Nanobody edits against a MuDR transposase N-terminal domain protein

The site on this target, a transposase MuDR N-terminal domain-containing protein, poses a mixed chemical problem. Aromatic rings and prolines lie among charged side chains and exposed loop backbone, so a binder has to cover nonpolar surface without stranding polar groups. All structures and binding effects here come from computation rather than measurement.

Target: MSSKLIFDFYYGEGNVRCGQNGVDLSEFKCMARGIARAAERSFEAVCNWLIRGFRIDPQTHGLTINAMVSREPIGYFWELMPIDCTDIWRRYVEMACERCWPLAILVHVYEKGNT

Starting nanobody: EVQLVESGGGLVQTGDSLRLSCAASGSLSINRDSAWFRQAPGKQRELVARVSRQGRTRYADFAKVRFTISRDTAKQTVYLQMSSLRPEDTAVYYCAVLRRGRIYWGQGTQVTVSS

The predicted pose of the binder on its target:
Amino acid sequence: MSSKLIFDFYYGEGNVRCGQNGVDLSEFKCMARGIARAAERSFEAVCNWLIRGFRIDPQTHGLTINAMVSREPIGYFWELMPIDCTDIWRRYVEMACERCWPLAILVHVYEKGNT
Amino acid sequence: EVQLVESGGGLVQTGDSLRLSCAASGSLSINRDSAWFRQAPGKQRELVARVSRQGRTRYADFAKVRFTISRDTAKQTVYLQMSSLRPEDTAVYYCAVLRRGRIYWGQGTQVTVSS
Repeated sequence: MSSKLIFDFYYGEGNVRCGQNGVDLSEFKCMARGIARAAERSFEAVCNWLIRGFRIDPQTHGLTINAMVSREPIGYFWELMPIDCTDIWRRYVEMACERCWPLAILVHVYEKGNT
Repeated sequence: EVQLVESGGGLVQTGDSLRLSCAASGSLSINRDSAWFRQAPGKQRELVARVSRQGRTRYADFAKVRFTISRDTAKQTVYLQMSSLRPEDTAVYYCAVLRRGRIYWGQGTQVTVSS
């Protein structure tokens, strides 16, 4: 009865590397988490959920996310695409399901600046 | 490290069936995004089928009716069941696994279909 999509969230200190098949995230830590009804979530809801999961203090830190995507409908070459709004999040989830993409997201945590 | 070994190829006649196997070795489960590709002489490598970590499948148009991708996590093996084989299915078949943001390829197994 599960309707959850299981995502691999890559995080921590590491470098995004480029290889023959595009992005290589192997230097990052990885956390697998399910998101119920992922395509129905707003981007803000997803970010708030991640803030809680990574125990981020939202007053001092923010986050950005980038998803592994492919321009090739039948290819196996992966790129990172920033997700910064609900429309892009929704289109990403729908396309990833349609094309059976790996559900891999790079999470970058940053310190907020006053200036 | 993860190593992928394909087996089950061979010489068969038009109309025959074959099951290709891809065994993963090393410390990690093959319960990851996996795919079969093929490369015929003089052609580019092309997707045959993929299966996501969650079990969703996608097939190339030529494979939709005749081929089935599956995964047995207990045996650490991904399969490609091929039915109603045709001479145009003659190719080297490659297994691929996306693991922690990195793609691993097998060495390939030859399938030859005689008329």

Residues are numbered sequentially along each chain, not by an antibody scheme, and every edit is to the nanobody.

The first mutant, D33Y, replaces a CDR1 aspartate that rests against target P102. Predicted binding is much stronger, and this becomes the working design. The tyrosine keeps the proline contact and adds target W78, probably because a ring suits this nonpolar patch better than a carboxylate does.

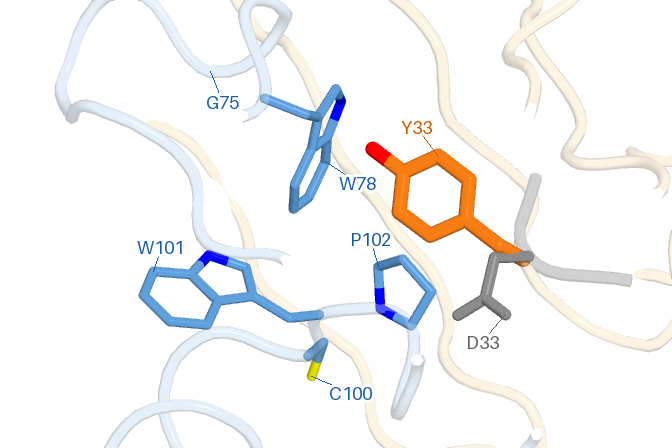
D33Y, with the old side chain gray, the new one orange and target residues, including W78 and P102, blue. Each close-up shows one of several predicted models, with close polar atoms joined by dashes; the text counts only contacts that most of the models share.

R32Q/Q54D/R100H/I103H spans all three CDRs. Binder R32 forms a salt bridge with target D8, Q54 touches target L5, R100 hydrogen-bonds to the backbone of target S26 and F28, and I103 lies against target W78. The mutant is expected to be a stronger binder and is carried forward. In a shifted pose, Q32 hydrogen-bonds to target D8 and Y10, H100 to target Y10 and H103 to target N21, while D54 makes little contact. These polar pairings may explain the gain, though no edit can be credited individually.

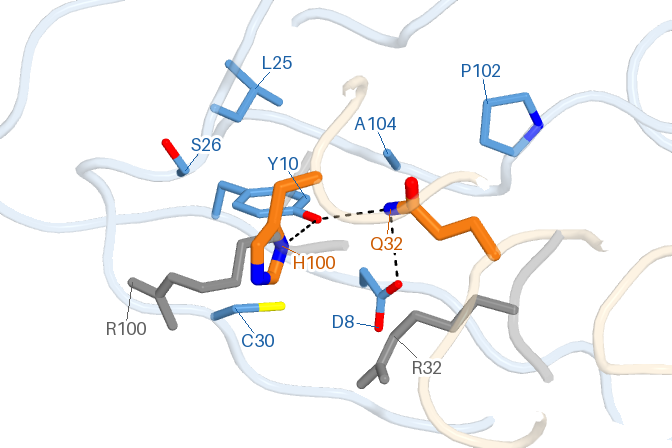
R100H and R32Q near target D8, Y10, L25 and S26.

S52T/H100R/H103I changes a CDR2 serine grazing target C100 and reverts the CDR3 histidines that bond to target Y10 and N21. The combination is predicted to be very damaging. T52 meets target C100, but both histidine side-chain bonds disappear, as does the bond from Q32 to target D8. Losing that polar network is the likely cost.

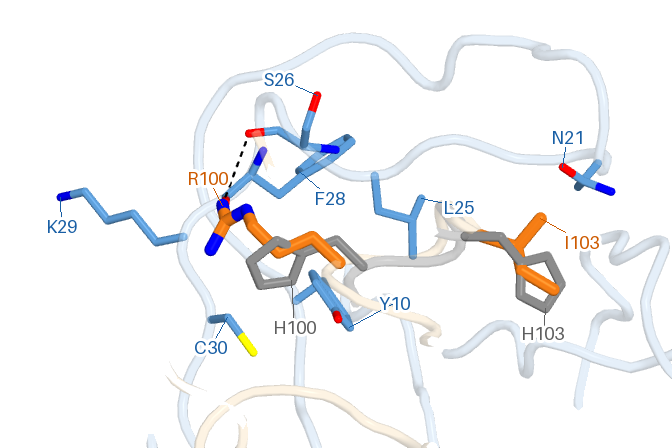
H100R and H103I near target Y10, N21 and S26.

In V51R/D54R/R56L/R102G, the first two positions start with only marginal contact. Binder R56 bonds to the backbone of target A96 and touches C97 beside it, while R102 pairs with target D24. By the model, this mutant is far less likely to bind. It has no reliable pose, so blaming the lost arginine contacts is only a guess.

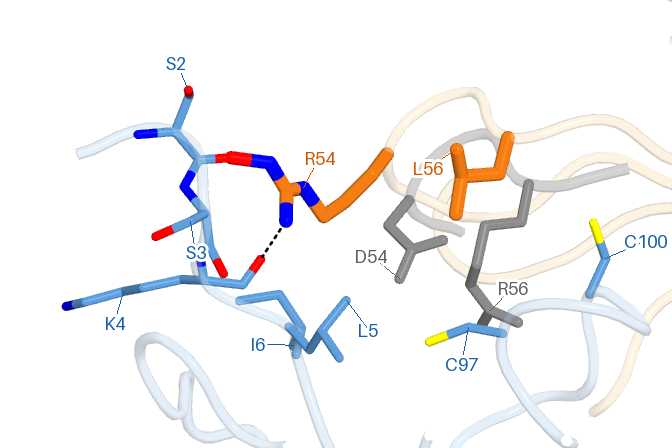
R56L and D54R with target L5, I6, C97 and C100.

Q32N/S52G/D54F shortens the glutamine bridging target D8 and Y10 and alters two lightly engaged CDR2 residues. Predicted binding is much weaker. F54 finds target I6, but N32 merely brushes target D8 and forms neither hydrogen bond. Those lost bonds may matter, although the CDR2 edits could share responsibility.

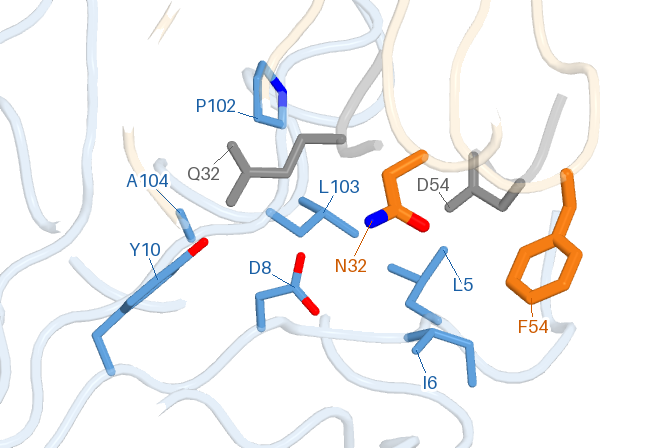
Q32N and D54F near target I6, D8 and Y10.

Y33F/R56G/H100R replaces side chains that hydrogen-bond to the target at W78, the A96 backbone and Y10, respectively. A much weaker binder is expected. The pose moves: F33 leaves target W78 to lie on W101 and P102, and G56 and R100 scarcely reach the target. Loosening all three CDRs together probably accounts for the drop.

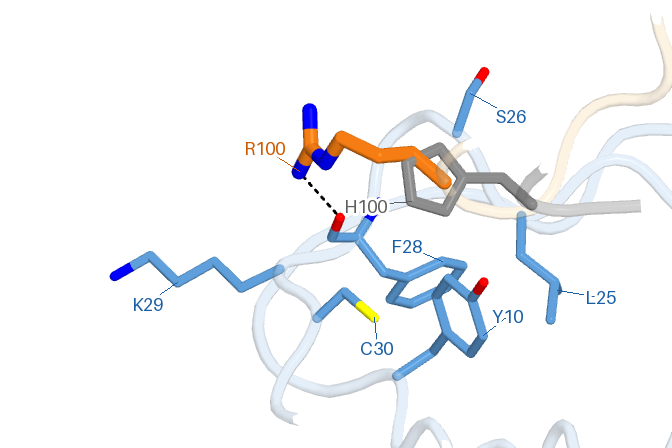
H100R beside target Y10, L25, S26 and F28.

R56G alone removes the CDR2 arginine that meets the target helix at A96 and C97. The edit is predicted to be damaging. Glycine only skims target C100, and binder Y33 loses its bond to target W78. The arginine thus appears useful, and the larger loss in the previous mutant suggests that its other edits also contribute.

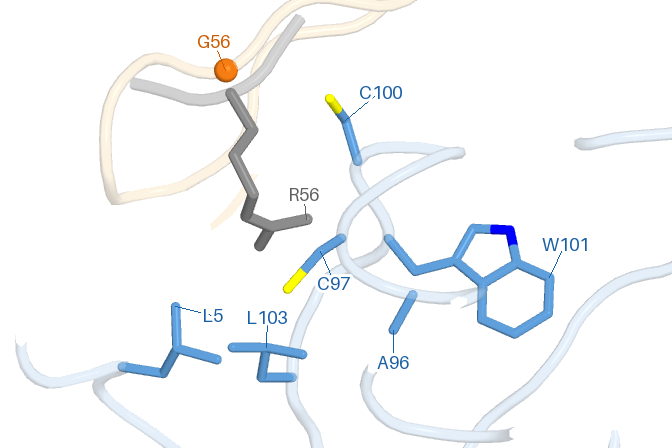
R56G near target A96, C97 and C100.

Y33V/R50N/S52T edits the tyrosine on target W78 and P102, the serine near target C100, and a CDR2 arginine bonded to the backbone of target G75, R99 and C100. The model makes binding far less likely. V33 retains only target P102, while N50 and T52 reach only target C100. The shorter residues at 33 and 50 seem unable to span the neighbouring target loops.

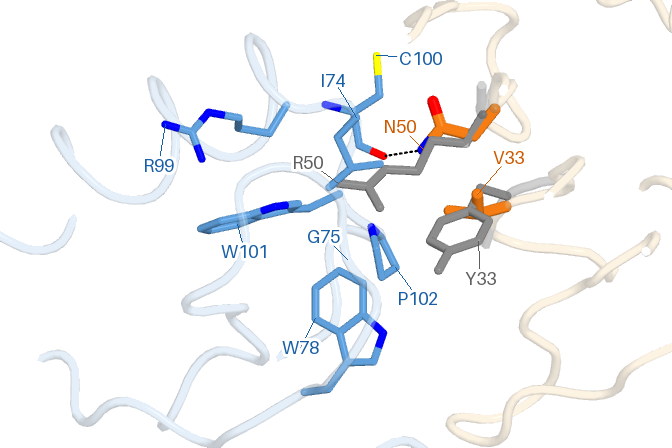
R50N and Y33V near target G75, W78, C100 and P102.

D54E lengthens a CDR2 aspartate that hardly reaches target L5, I6 and L103. Predicted binding is weaker. The glutamate settles against target L5 and bonds to the backbone of target I6, so its own contacts do not explain the result. The cost may lie elsewhere, since binder Y33 loses its bond to target W78 and framework L47 leaves target I74.

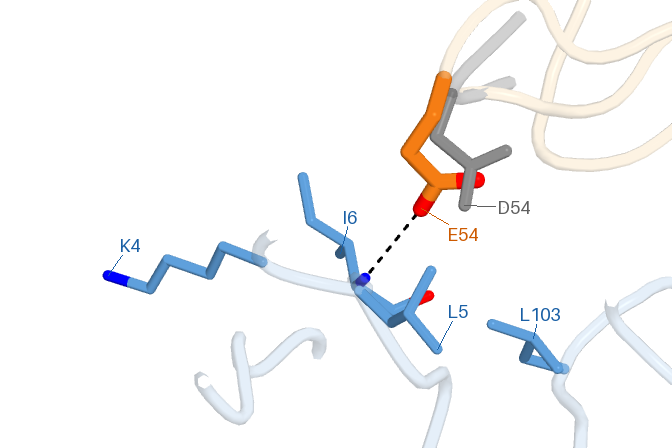
D54E beside target L5, I6 and L103.

N31Y/S52N/R102K changes a CDR1 residue with no steady contact, the serine near target C100 and the CDR3 arginine paired with target D24. This set is predicted to be advantageous, and all three edits enter the working design. N52 hydrogen-bonds to the backbone of target C100, K102 keeps the salt bridge while also packing against target D24, and Y31 remains unengaged. The added contacts plausibly outweigh losses such as the bond from Q32 to target D8, but their separate effects are unknown.

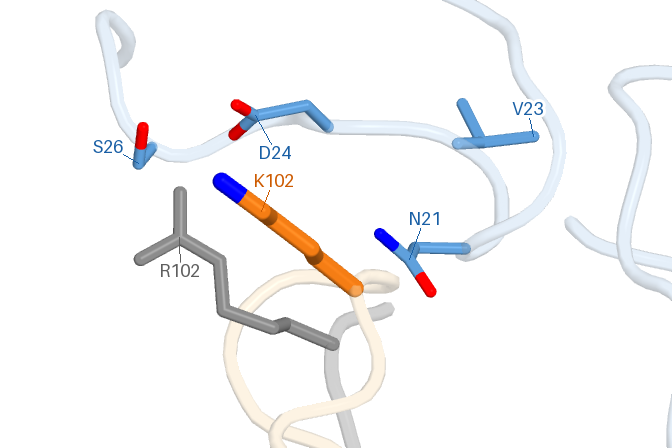
R102K near target N21, V23 and D24.

Y33H/R58G/G101D alters the tyrosine on target W78, a CDR2 arginine contacting target P73, I74 and R99, and a CDR3 glycine paired backbone to backbone with target V23. The mutant is expected to be a far weaker binder. No dependable pose emerges. One possibility is that aspartate fits poorly near the nonpolar target residues V23 and L25.

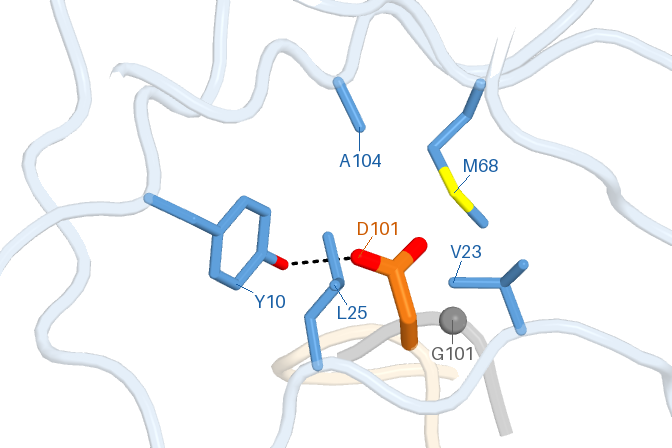
G101D with target V23, L25 and M68.

R50L/N52L/R53N/H103L replaces R53, which forms a salt bridge with target D8, and three residues that bond to target backbone, including at G75, C100 and N21. Predicted binding is far weaker. L52 and L103 find packing on target C100 and Y76, but L50 and N53 largely lose contact. Leucine side chains cannot donate hydrogen bonds, which probably makes them poor partners for exposed carbonyls.

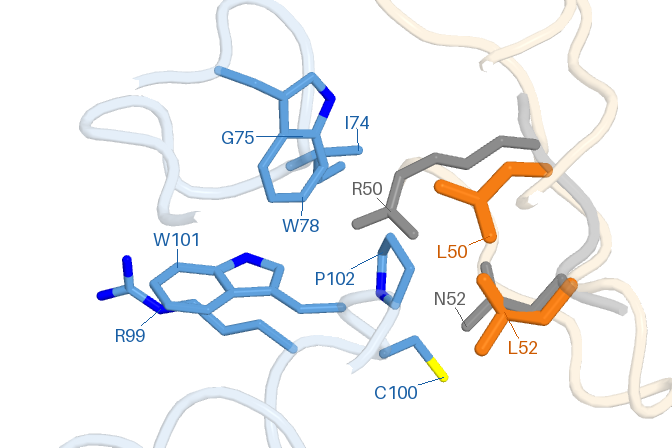
R50L and N52L near target G75, R99 and C100.

Q32T/Y33F/R53L/L98F edits the binder's polar links to target Y10, W78 and D8, along with a CDR3 leucine on target W78 and P102. Binding is much less likely, by the model. The nanobody cannot be placed with confidence, so lost polar bonds and crowding at position 98 remain conjectures.

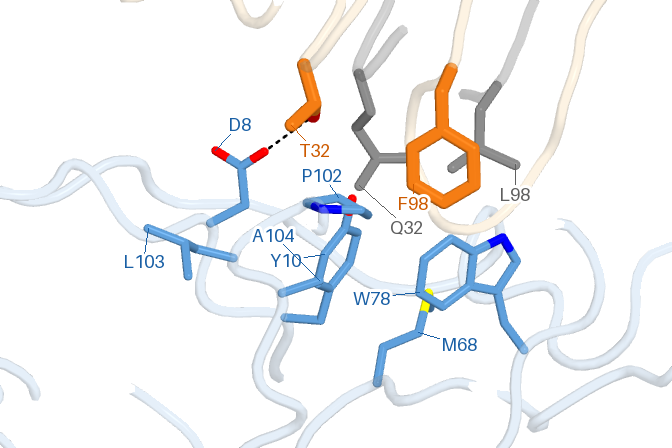
Q32T and L98F with target Y10, W78 and P102.

Y33F/R56G/L98F/H100R changes both residues covering target W78 and P102, the arginine now bonded to the backbone of target C97, and the histidine on target Y10. Together the edits are predicted to be severely damaging. There is no trustworthy pose to inspect, but the same set without L98F also fares badly in the earlier background, so F98 need not be the cause.

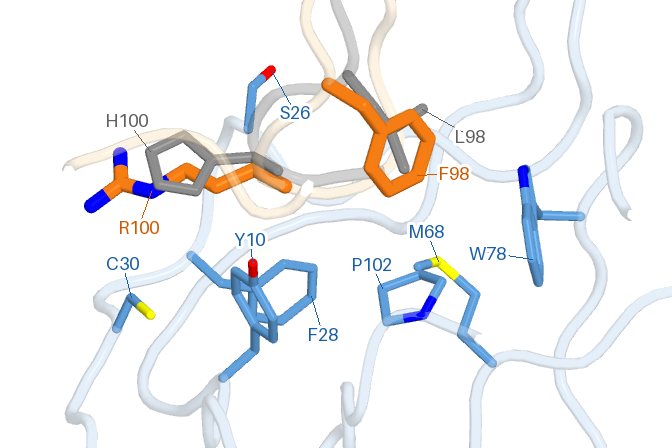
H100R and L98F with target Y10, S26, W78 and P102.

N52F/R53H/R56Y/R58E rewrites CDR2 residues that bond to target C100, D8, C97 and P73, respectively. A far weaker binder is expected, and its placement is uncertain. Glutamate might in principle complement target R99, but any such benefit is presumably outweighed by removing so many hydrogen-bond donors.

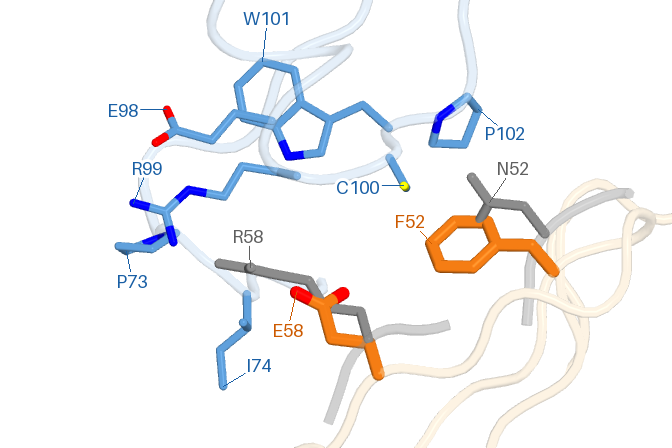
R58E and N52F with target P73, R99 and C100.

H100F/K102S/H103Q changes the CDR3 partners of target Y10, D24 and N21. Predicted binding weakens sharply. F100 still lies against target Y10 but cannot hydrogen-bond to it, S102 trades the salt bridge for bonds to the backbone of target V23, and Q103 touches target N21 without bonding. Packing apparently does not make up for the original polar pairings.

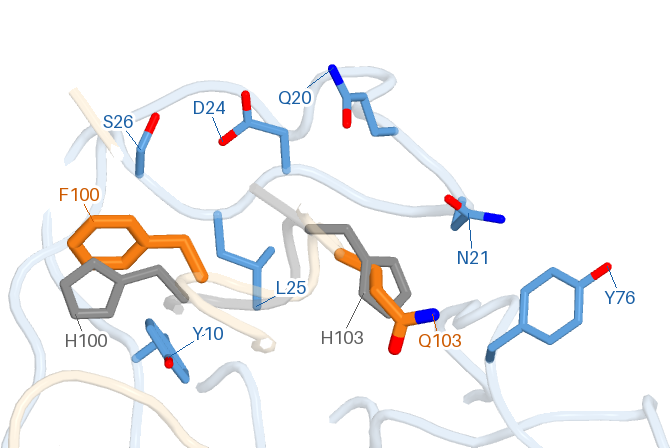
H100F and H103Q near target Y10, N21 and Y76.

Y59S/L98I/G101N involves a CDR2 tyrosine grazing target I74, the leucine on target W78 and P102, and the glycine paired with target V23. By the model, the result is much less likely to bind. I98 makes no steady contact, and N101 touches target M68 but gives up the backbone bond. This stretch of CDR3 may depend on exact shape, since even leucine's isomer loses its packing in this combination.

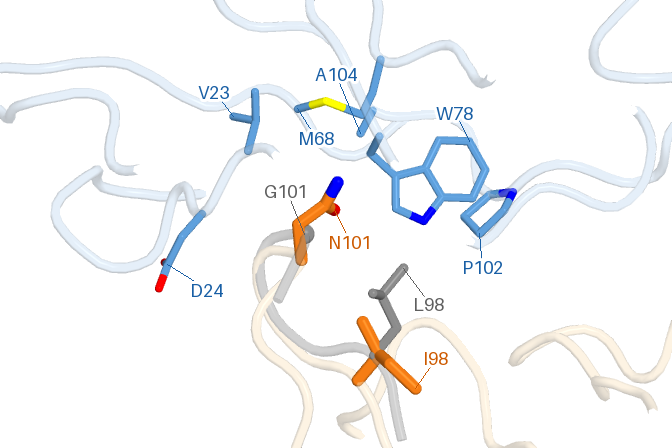
G101N and L98I near target V23, M68 and W78.

R53H/H100Y/G101V/K102Q replaces the basic residues paired with target D8 and D24, plus those bonded to target Y10 and V23. The set is predicted to be highly damaging. V101 gains nonpolar contacts with target V23, L25, M68 and W78, and Y100 stays against target Y10. However, both salt bridges and the hydrogen bonds from these positions to target Y10 and V23 are gone, which likely costs more than the packing returns.

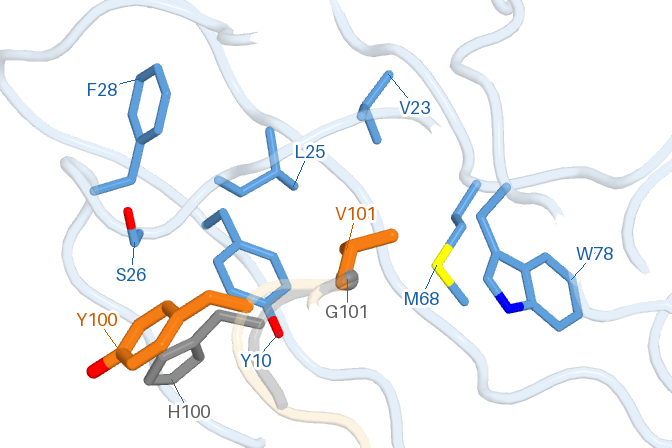
H100Y and G101V near target Y10, V23, L25 and M68.

I30V/Q32N/N52L/H103Y alters an unengaged CDR1 isoleucine and the residues bonded to target Y10, C100 and N21. This mutant is expected to be a weaker binder. N32 bonds to target D8 and Y10 here, so the shorter amide can reach them. L52 keeps only packing, and Y103 leaves target N21 for Y76 and W78. The lost bonds to target backbone at C100 and N21 are a plausible cause.

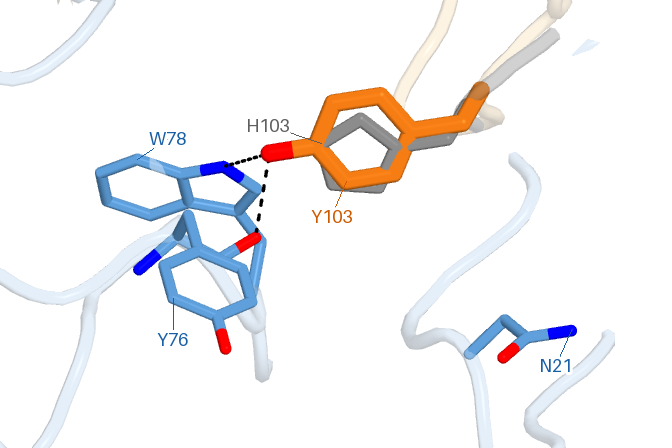
H103Y near target N21, Y76 and W78.

The best design overall is the working design carrying N31Y/R32Q/D33Y/S52N/Q54D/R100H/R102K/I103H. Its predicted binding is much stronger than that of the starting nanobody, and its interface is modelled with confidence.

Final design: EVQLVESGGGLVQTGDSLRLSCAASGSLSIYQYSAWFRQAPGKQRELVARVNRDGRTRYADFAKVRFTISRDTAKQTVYLQMSSLRPEDTAVYYCAVLRHGKHYWGQGTQVTVSS

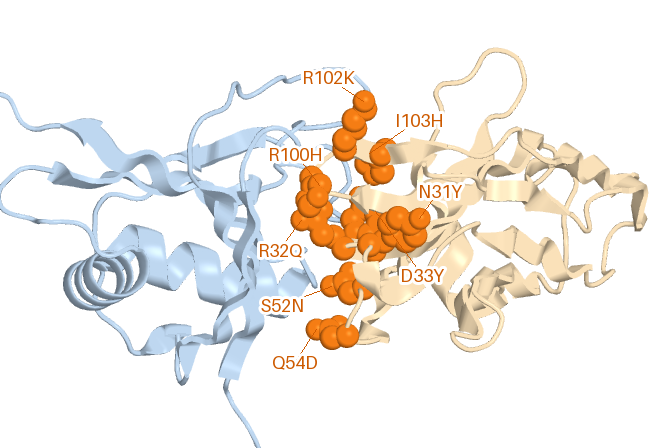
The final complex, with the target pale blue, the binder pale orange and side chains that differ from the start as orange spheres.

The predictions favor a compact nonpolar contact surrounded by specific polar bonds. Binder Y33 and L98 cover target W78 and P102, with framework F37 and L47 against target Y76. Tyrosine at 33 has the clearest support, a large predicted gain from a single edit. In CDR2, the model prefers side chains that donate hydrogen bonds to target backbone, namely arginine at 50, 56 and 58 and asparagine at 52, along with R53 opposite target D8. Elsewhere it favors Q32 and H100 bonding to target Y10, G101 lying along the backbone of target V23, a positive charge at 102 for target D24, and H103 at target N21.

The predictions argue against trading these polar partners for hydrophobic bulk, removing the R56 side chain or lengthening D54 to glutamate, and new contacts alone are a poor guide to the outcome. Only positions 33, 54 and 56 are tested singly, so the other preferences are inferences from grouped edits.